The target is 2-C-methyl-D-erythritol 2,4-cyclodiphosphate synthase from Thermodesulfobacteriota.

Target sequence: MNFKVSIGFDLHKLVPGRKLKLCGIEIPFEKGLLGHSDGDVGLHALIDAMLSASGLPDIGTIFSDKDPQYKDIDSIKLLEKTLELVEKKGFKISQIDLTFICDKPKLSPFYEKMKNLLSEKLKIDPSNIGIKAKTTEGLMESLQIEAIACFCLVVLTK

Starting antibody Fv, numbered sequentially along each chain: VH: QVQLVQSGAEVKKPGASVKVSCKASGYTFTDSKMGWFRQAPGQGLEWIGDITIEYDLTNYNEIFKGKATMTADTSTNTAYMELSSLRSEDTAVYYCSRTNESGTWAYWGQGTLVTVSS VL: DIQMTQRPDSLSASVGDRVTMSCKSSQSLYYDEYSERVHTWYQQKPGQPPKLLIYWASKRESGVPDRFSGSGSGTDFTFTISSLQPEDIATYYCQNAINLEITFGQGTKVEIK

Predicted structure:
Amino acid sequence: MNFKVSIGFDLHKLVPGRKLKLCGIEIPFEKGLLGHSDGDVGLHALIDAMLSASGLPDIGTIFSDKDPQYKDIDSIKLLEKTLELVEKKGFKISQIDLTFICDKPKLSPFYEKMKNLLSEKLKIDPSNIGIKAKTTEGLMESLQIEAIACFCLVVLTK
Amino acid sequence: QVQLVQSGAEVKKPGASVKVSCKASGYTFTDSKMGWFRQAPGQGLEWIGDITIEYDLTNYNEIFKGKATMTADTSTNTAYMELSSLRSEDTAVYYCSRTNESGTWAYWGQGTLVTVSS
Amino acid sequence: DIQMTQRPDSLSASVGDRVTMSCKSSQSLYYDEYSERVHTWYQQKPGQPPKLLIYWASKRESGVPDRFSGSGSGTDFTFTISSLQPEDIATYYCQNAINLEITFGQGTKVEIK
Repeated sequence: MNFKVSIGFDLHKLVPGRKLKLCGIEIPFEKGLLGHSDGDVGLHALIDAMLSASGLPDIGTIFSDKDPQYKDIDSIKLLEKTLELVEKKGFKISQIDLTFICDKPKLSPFYEKMKNLLSEKLKIDPSNIGIKAKTTEGLMESLQIEAIACFCLVVLTK
Repeated sequence: QVQLVQSGAEVKKPGASVKVSCKASGYTFTDSKMGWFRQAPGQGLEWIGDITIEYDLTNYNEIFKGKATMTADTSTNTAYMELSSLRSEDTAVYYCSRTNESGTWAYWGQGTLVTVSS
Repeated sequence: DIQMTQRPDSLSASVGDRVTMSCKSSQSLYYDEYSERVHTWYQQKPGQPPKLLIYWASKRESGVPDRFSGSGSGTDFTFTISSLQPEDIATYYCQNAINLEITFGQGTKVEIK
């Protein structure tokens, strides 16, 4: 049995006038994440980890925004395509663990919805999906920075 | 120079399958997407799907999922599109096309007429 | 599902005339400044495959005469032939790409009077 383990990462600035989406779930908040897509930092970190663990190039290489077909694509669609690539390589997803760095808003009320959506899309048991959030202990506020980051660990098996 | 040469015309009965080939030359086959399109007589263009050769990544028009299958053979630089359970409405000219660096369908094969009749 | 509607369905004009046609998409997704990149125009002459003319809404493909131009953003796009030539008899198709789906307009047939 072969295991492949990788970490993915994504970070985006919070800005007014955008919806906040994390792991495919819209979070009520007055700001959203700035990016070339829907800004879903959770899904992007997950995709990054899945591609890396499969020995594939990064998200921007495979799903270039210069290609009209991938321009402005919803991150959930990218996740579905990434799973297809992982499976073509002969891998299965064994475990996922997401760690958000997020001072505001509080994410814990949404963990169940996030896990259920990821479980449905990736066809894995919710007990194999970890989601947690950490604050910067006031550091972002002291530096007048508003952002959300996500680390994702993925375990693939063959 | 980029060339896409398709297989010849086919006549099929309803319920049969057809497999159209598209042989590529004049470029590195794995460097772009190959798309499949059709045009019924007197009608407009319809996208069937595409395949990113390097990663075997496929996208299908929802109405062709389960009906169309796209593959590629890198040893012969040939892409294939198979259409199953043919109906008279599938009578069309079928095209392959390759994207350029801007992700647009810049190079087209000559077309393959598939006629489905009883 | 995305629908692309072209106007007019057909037109007839004299050599040298300015010809304009439109393409309207039923929806769009815009997350940043490059959203017009999803829009393309093709020419198709009888018995031939389509030919790429305009990509990214307004950029001419290499070798395409400068009488062909495109413009627009959002859901509304325009294609113009500044001075119609006899060899421009063809059907013109717009094409959009949104969320992996590629959709063509029904075409605008251009004829010479």

Every structure and binding effect described here is predicted by computation rather than measured.

## Variant 1

We replace VL Tyr31, in CDR-L1, with Asp. The tyrosine lies against target Ser37, Asp38 and Asp72, with backbone hydrogen bonds to Arg18 and Asp72.

The replacement may leave the binder about as potent as its parent, the starting design, which stays. Asp31 hydrogen-bonds to target His36 and forms a salt bridge with Lys71, while VL Asp32 loses its own bridge there. VL Tyr30 takes over the ring's contacts, so the loop seems to trade interactions without profit.

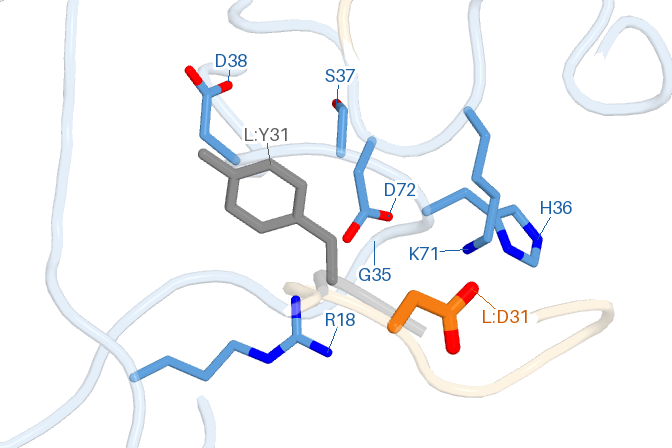
VL Tyr31 to Asp near target His36, Lys71 and Asp72, with the old side chain gray, the new one orange and target residues blue. Each close-up shows one of several predicted models, with close polar atoms joined by dashes; some don't hold up in repeat predictions, and the text doesn't count them.

## Variant 2

This variant combines VH Tyr55 to Lys, VL Tyr31 to Arg and VL Ile102 to Phe. In CDR-H2, Tyr55 covers target Pro57 and Ile62. Tyr31 adjoins target Ser37 and Asp38, and Ile102, in CDR-L3, touches target Gln69.

As a result, predicted affinity decreases, and the parent stays. Lys55 exchanges nonpolar packing for a hydrogen bond to the target Thr61 backbone, Arg31 finds no stable partner, and Phe102 still meets Gln69. Uncovering the hydrophobic patch is a plausible cost, though not isolated here.

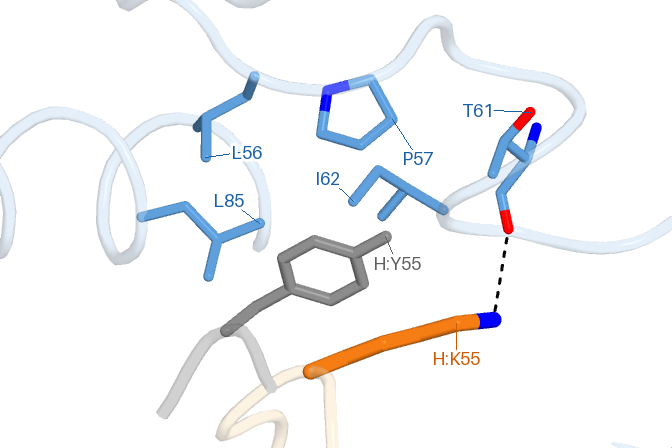
VH Tyr55 to Lys near target Pro57, Thr61 and Ile62.

## Variant 3

The replacements are VH Leu57 to Tyr, VL Tyr30 to Leu and VL Tyr31 to Leu. Leu57, in CDR-H2, nestles among target Phe63, Lys81 and Leu85. Tyr30 only grazes target Asp72, which Tyr31 contacts more fully.

The model suggests that affinity ends up lower, so none is kept. Tyr57 retains the packing and hydrogen-bonds to target Tyr70, but VH Asn59 loses its bond to Lys81. Leu30 reaches target Arg18, Lys71 and Asp72, while Leu31 disengages. The larger ring at VH 57 may disturb its neighbor.

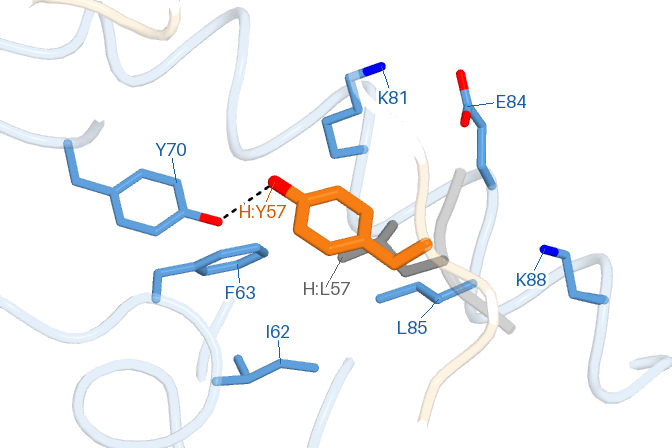
VH Leu57 to Tyr among target Phe63, Tyr70, Lys81 and Leu85.

## Variant 4

Now VL Tyr31 to Leu is made alone, removing the ring beside target Ser37, Asp38 and Asp72.

For this replacement, predicted binding holds, and the parent stays. Leu31 makes no lasting contact, so the tyrosine's contacts appear dispensable. Variant 3's loss therefore probably involves its other replacements.

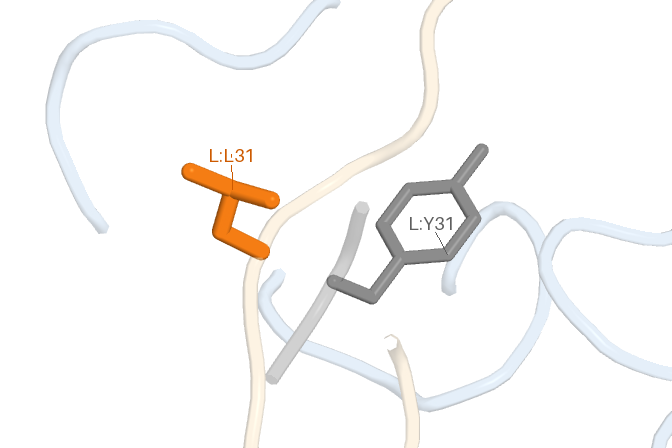
VL Tyr31 to Leu, with the old binder laid onto the new pose and no target residue close enough to draw.

## Variant 5

In CDR-H3 we change VH Gly103 to Tyr. The glycine only brushes target Asp67 and Pro68.

This may render the binder more potent, and the variant becomes the parent. Tyr103 rests against target Lys66 and Asp67, and VL Val38 gains contact with Pro68. The ring probably fills space that glycine leaves empty beside this target loop.

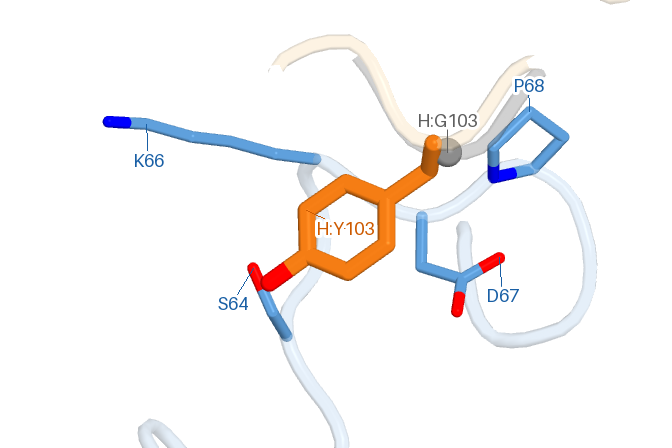
VH Gly103 to Tyr beside target Lys66, Asp67 and Pro68.

## Variant 6

We combine VH Asp50 to Leu, VL Tyr34 to Phe and VL Ile102 to His. Asp50, in CDR-H2, hydrogen-bonds to target Gln69, which Ile102 also touches. Tyr34, in CDR-L1, has no stable contact in this parent.

With these replacements, computed affinity falls sharply, and the parent stays. His102 hydrogen-bonds to Gln69, but Leu50 cannot, and VH Lys33 and VL Leu100 each lose a bond to it. VH Asn59 also loses its bond to target Lys81, and Phe34 merely skims Lys71. Disruption of the polar network around Gln69 is the likeliest explanation.

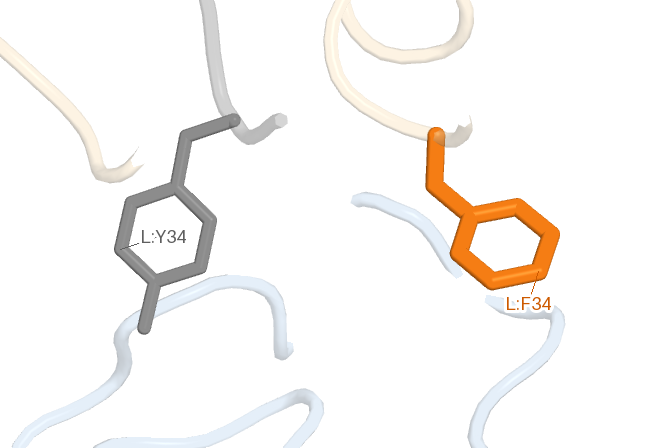
VL Tyr34 to Phe, with the old binder laid onto the new pose and no target residue within drawing range.

## Variant 7

VL Tyr31 to Phe removes a hydroxyl from a residue that now only grazes target Arg18, Ser37, Asp38 and Asp72.

The model suggests that affinity remains about where it was, and the parent is retained. Phe31 has no steady partner, and VL Val38 slips off target Pro68. In this pose, position 31 apparently contributes little.

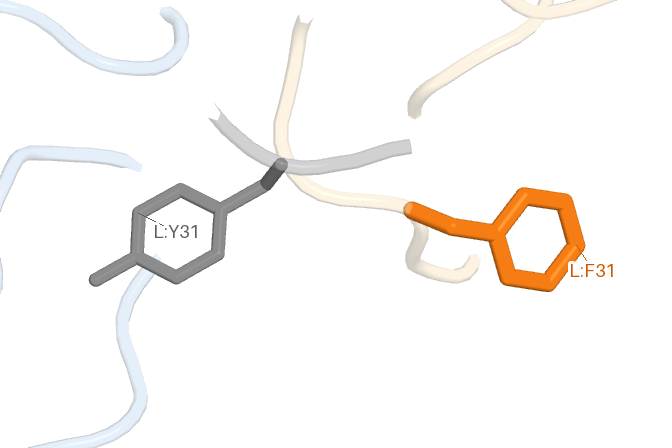
VL Tyr31 to Phe, with the old binder laid onto the new pose and no target residue near enough to show.

## Variant 8

Next come VH Lys33 to Ser, VL Tyr31 to Glu and VL Arg37 to Tyr. Lys33, in CDR-H1, forms a salt bridge with target Asp67 and a hydrogen bond with Gln69. In CDR-L1, Tyr31 touches the target only lightly and Arg37 has no regular contact.

Here the predicted consequence is weaker binding, and the parent stays. Ser33 and Tyr37 engage nothing, Glu31 brushes target Lys19, and VL Leu100 loses a bond to Gln69. VL Asp32 gains a bridge to target Arg18. The loss plausibly reflects serine being too short and uncharged to replace lysine.

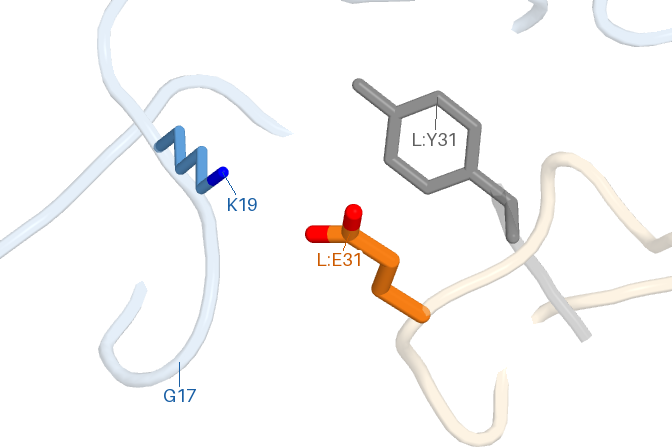
VL Tyr31 to Glu near target Gly17 and Lys19, with the old binder laid onto the new pose.

## Variant 9

VL Ile102 to Phe, made alone, enlarges a side chain touching target Gln69.

It may leave the binder equally potent, and is not kept. Phe102 preserves the contact, though VL Asn99 loses a bond to the target Asp74 backbone. This tolerance suggests that variant 2 suffered from its other replacements.

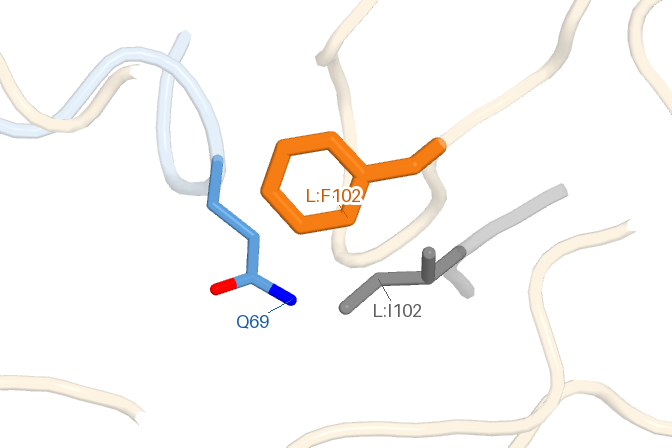
VL Ile102 to Phe beside target Gln69.

## Variant 10

In CDR-L2 we change VL Trp56 to Ile. The tryptophan leans on target Pro68 and Lys71.

As a result, expected affinity holds, and the parent stays. Ile56 loses touch with the target, while VH Tyr103 adds contact with Ser64. Either that compensates, or the tryptophan contributes little.

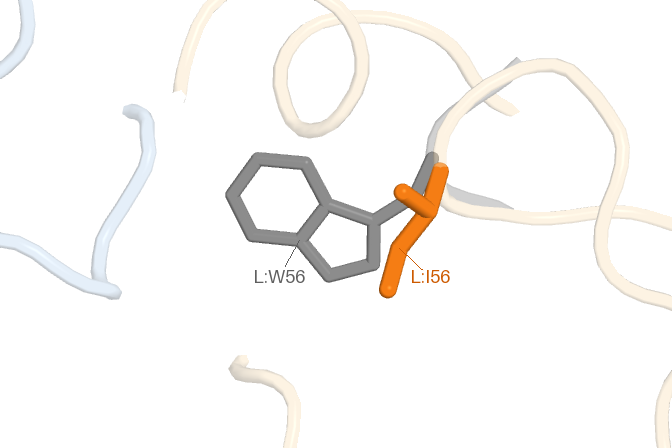
VL Trp56 to Ile, with the old binder laid onto the new pose and no target residue close enough to draw.

## Variant 11

VH Tyr55 to Gly removes the side chain covering target Pro57 and Ile62.

The model suggests that this leaves affinity lower than before, so the tyrosine stays. Gly55 makes only glancing contact with target Leu56, Ile62 and Leu85, and VL Asn99 loses its bond to the Asp74 backbone. This single replacement supports the inference from variant 2 that the nonpolar patch needs covering.

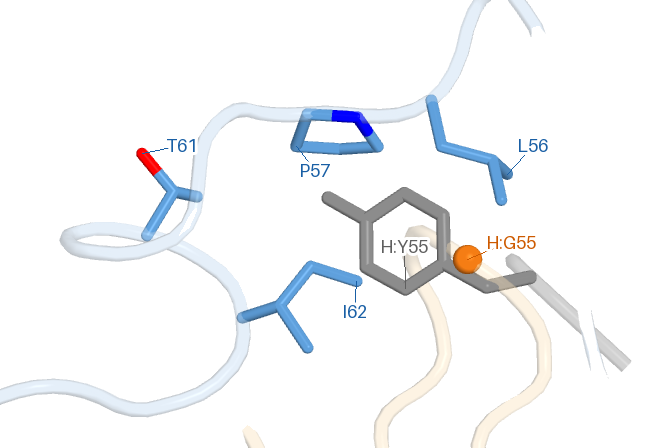
VH Tyr55 to Gly near target Leu56, Pro57 and Ile62.

## Variant 12

The replacements are VH Leu57 to Trp, VH Tyr103 to Leu and VL Tyr34 to Glu. Leu57 contacts target Phe63, Lys81 and Leu85, Tyr103 contacts Lys66 and Asp67, and Tyr34 is unengaged.

For this combination, modelled binding worsens greatly, and the parent stays. Yet Trp57 keeps its position's contacts and adds target Ile62, Leu103 keeps both partners, and Glu34 hydrogen-bonds to His36. The contacts do not explain the loss.

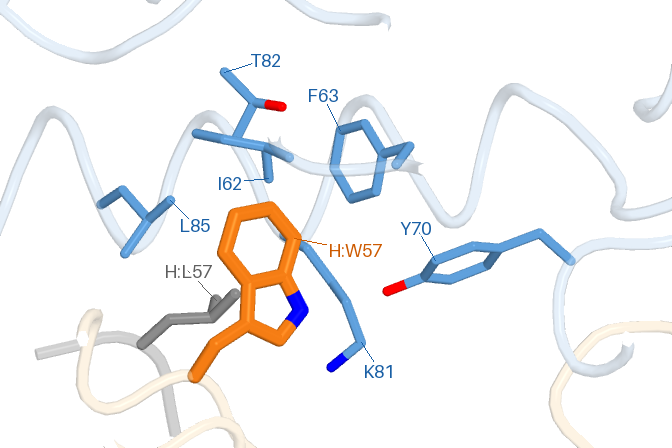
VH Leu57 to Trp among target Ile62, Phe63, Lys81 and Leu85.

## Variant 13

We make VH Lys33 to Thr, VH Leu57 to Glu and VH Thr58 to Val. Lys33 holds target Asp67 and Gln69, and Leu57 sits by Phe63 and Leu85. Thr58, in CDR-H2, hydrogen-bonds to target Lys88 and, through backbone, to Lys81.

These may render the binder far less potent, and none is kept. No reliable pose emerges, so new contacts cannot be assigned. Losing the lysine's salt bridge while putting a charge into a largely nonpolar site could be responsible.

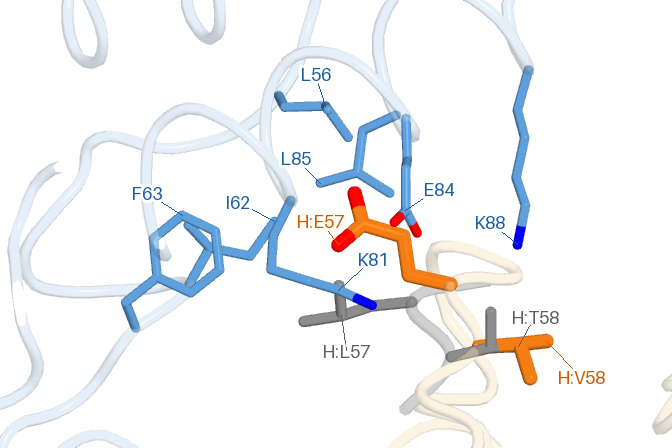
VH Leu57 to Glu and Thr58 to Val near target Phe63, Lys81, Leu85 and Lys88, with the variant laid onto the earlier design's pose.

## Variant 14

VH Leu57 to Gln puts a neutral polar group among target Phe63, Lys81 and Leu85.

With this replacement, predicted affinity holds, and the parent stays. Gln57 keeps Phe63 and Leu85, loses Lys81 and hydrogen-bonds to target Tyr70. A side chain of similar size evidently can be polar here, perhaps because the bond offsets lost packing.

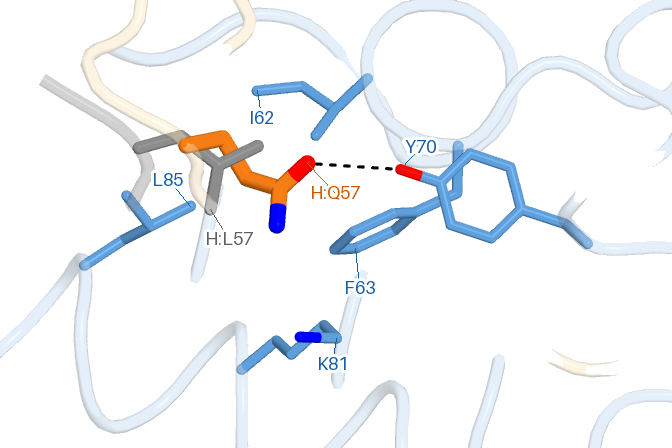
VH Leu57 to Gln among target Phe63, Tyr70 and Leu85.

## Variant 15

We combine VL Tyr31 to Phe, VL Arg37 to Tyr and VL Ala97 to Ile. Tyr31 only skims the target, Arg37 has no steady partner, and Ala97, in CDR-L3, touches target Pro68.

The model suggests that affinity is higher than before, and this becomes the parent. The pose shifts: Phe31 now lies across target Lys66, Asp67, Pro68 and Lys71, Ile97 meets Pro68, and Tyr37 remains unengaged. VL Glu33 and Tyr34 reach target Lys66, and VL Asn99 trades its bond to the Asp74 backbone for one to the Pro68 backbone. VL Ile102 leaves Gln69.

Closer enclosure of this target loop probably explains the gain. Phe31 alone changes little in variant 7, so credit belongs to the combination.

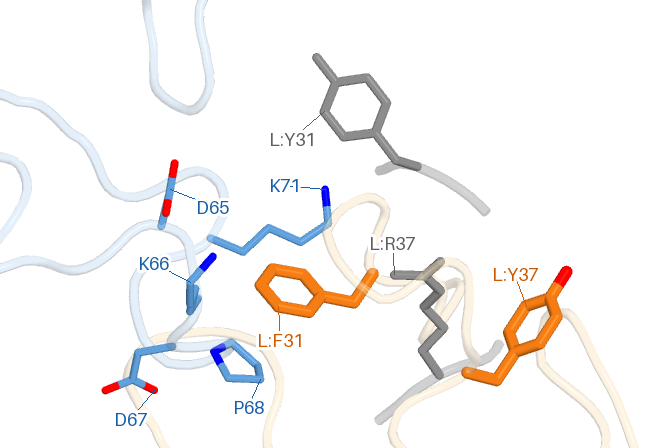
VL Tyr31 to Phe and Arg37 to Tyr near target Lys66, Asp67, Pro68 and Lys71, with the old binder laid onto the new pose.

## Variant 16

VL Glu33 to Arg reverses a charge in CDR-L1. The glutamate forms a salt bridge with target Lys66 but lies near the like-charged Asp65.

For this reversal, predicted binding holds, and the parent stays. Arg33 bridges to Asp65 but sits close to Lys66, and VL Ile97 loses contact with Pro68. Either charge meets both attraction and repulsion, which probably explains the tie.

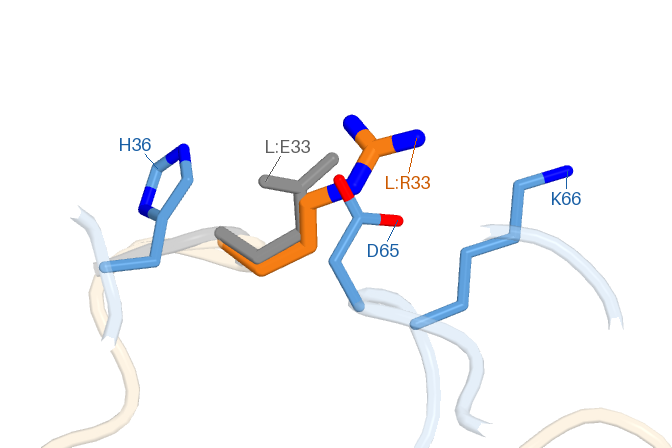
VL Glu33 to Arg near target His36, Asp65 and Lys66.

## The best design and what the target favors

Variant 15 is the best design, with a confidently modelled interface and far better predicted binding than the start. It carries VH Gly103 to Tyr, together with VL Tyr31 to Phe, Arg37 to Tyr and Ala97 to Ile.

Final sequence: VH: QVQLVQSGAEVKKPGASVKVSCKASGYTFTDSKMGWFRQAPGQGLEWIGDITIEYDLTNYNEIFKGKATMTADTSTNTAYMELSSLRSEDTAVYYCSRTNESYTWAYWGQGTLVTVSS VL: DIQMTQRPDSLSASVGDRVTMSCKSSQSLYFDEYSEYVHTWYQQKPGQPPKLLIYWASKRESGVPDRFSGSGSGTDFTFTISSLQPEDIATYYCQNIINLEITFGQGTKVEIK

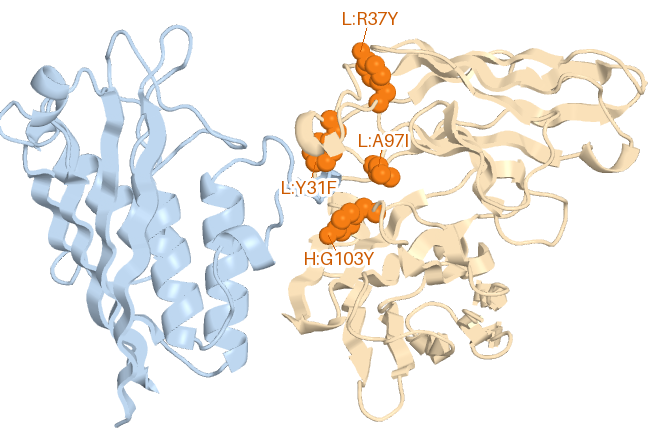
The whole final complex, with the target pale blue, the binder pale orange and side chains that differ from the start as orange spheres.

The predictions favor surrounding target Lys66, Asp67 and Pro68 with aromatic and nonpolar side chains: Tyr at VH 103 and, in combination, Phe at VL 31 and Ile at VL 97. They also favor keeping the polar partners of target Asp67 and Gln69, namely VH Lys33, VH Asp50 and the VL Leu100 backbone, although that evidence comes from combined replacements.

In CDR-H2, the model prefers Tyr55 over target Pro57 and Ile62, and a medium-sized neutral residue, Leu or Gln, at position 57 against Phe63 and Leu85. VH Asp56, Thr58 and Asn59 supply polar contacts to target Lys88, Lys81 and Tyr70. VL 33, 56 and 102 tolerate the single replacements tried.

The predictions argue against stripping the ring from VH 55 or dismantling the network around target Gln69. Bulky aromatics and Glu at VH 57 also warrant caution, since they appear only in combinations predicted to bind more weakly.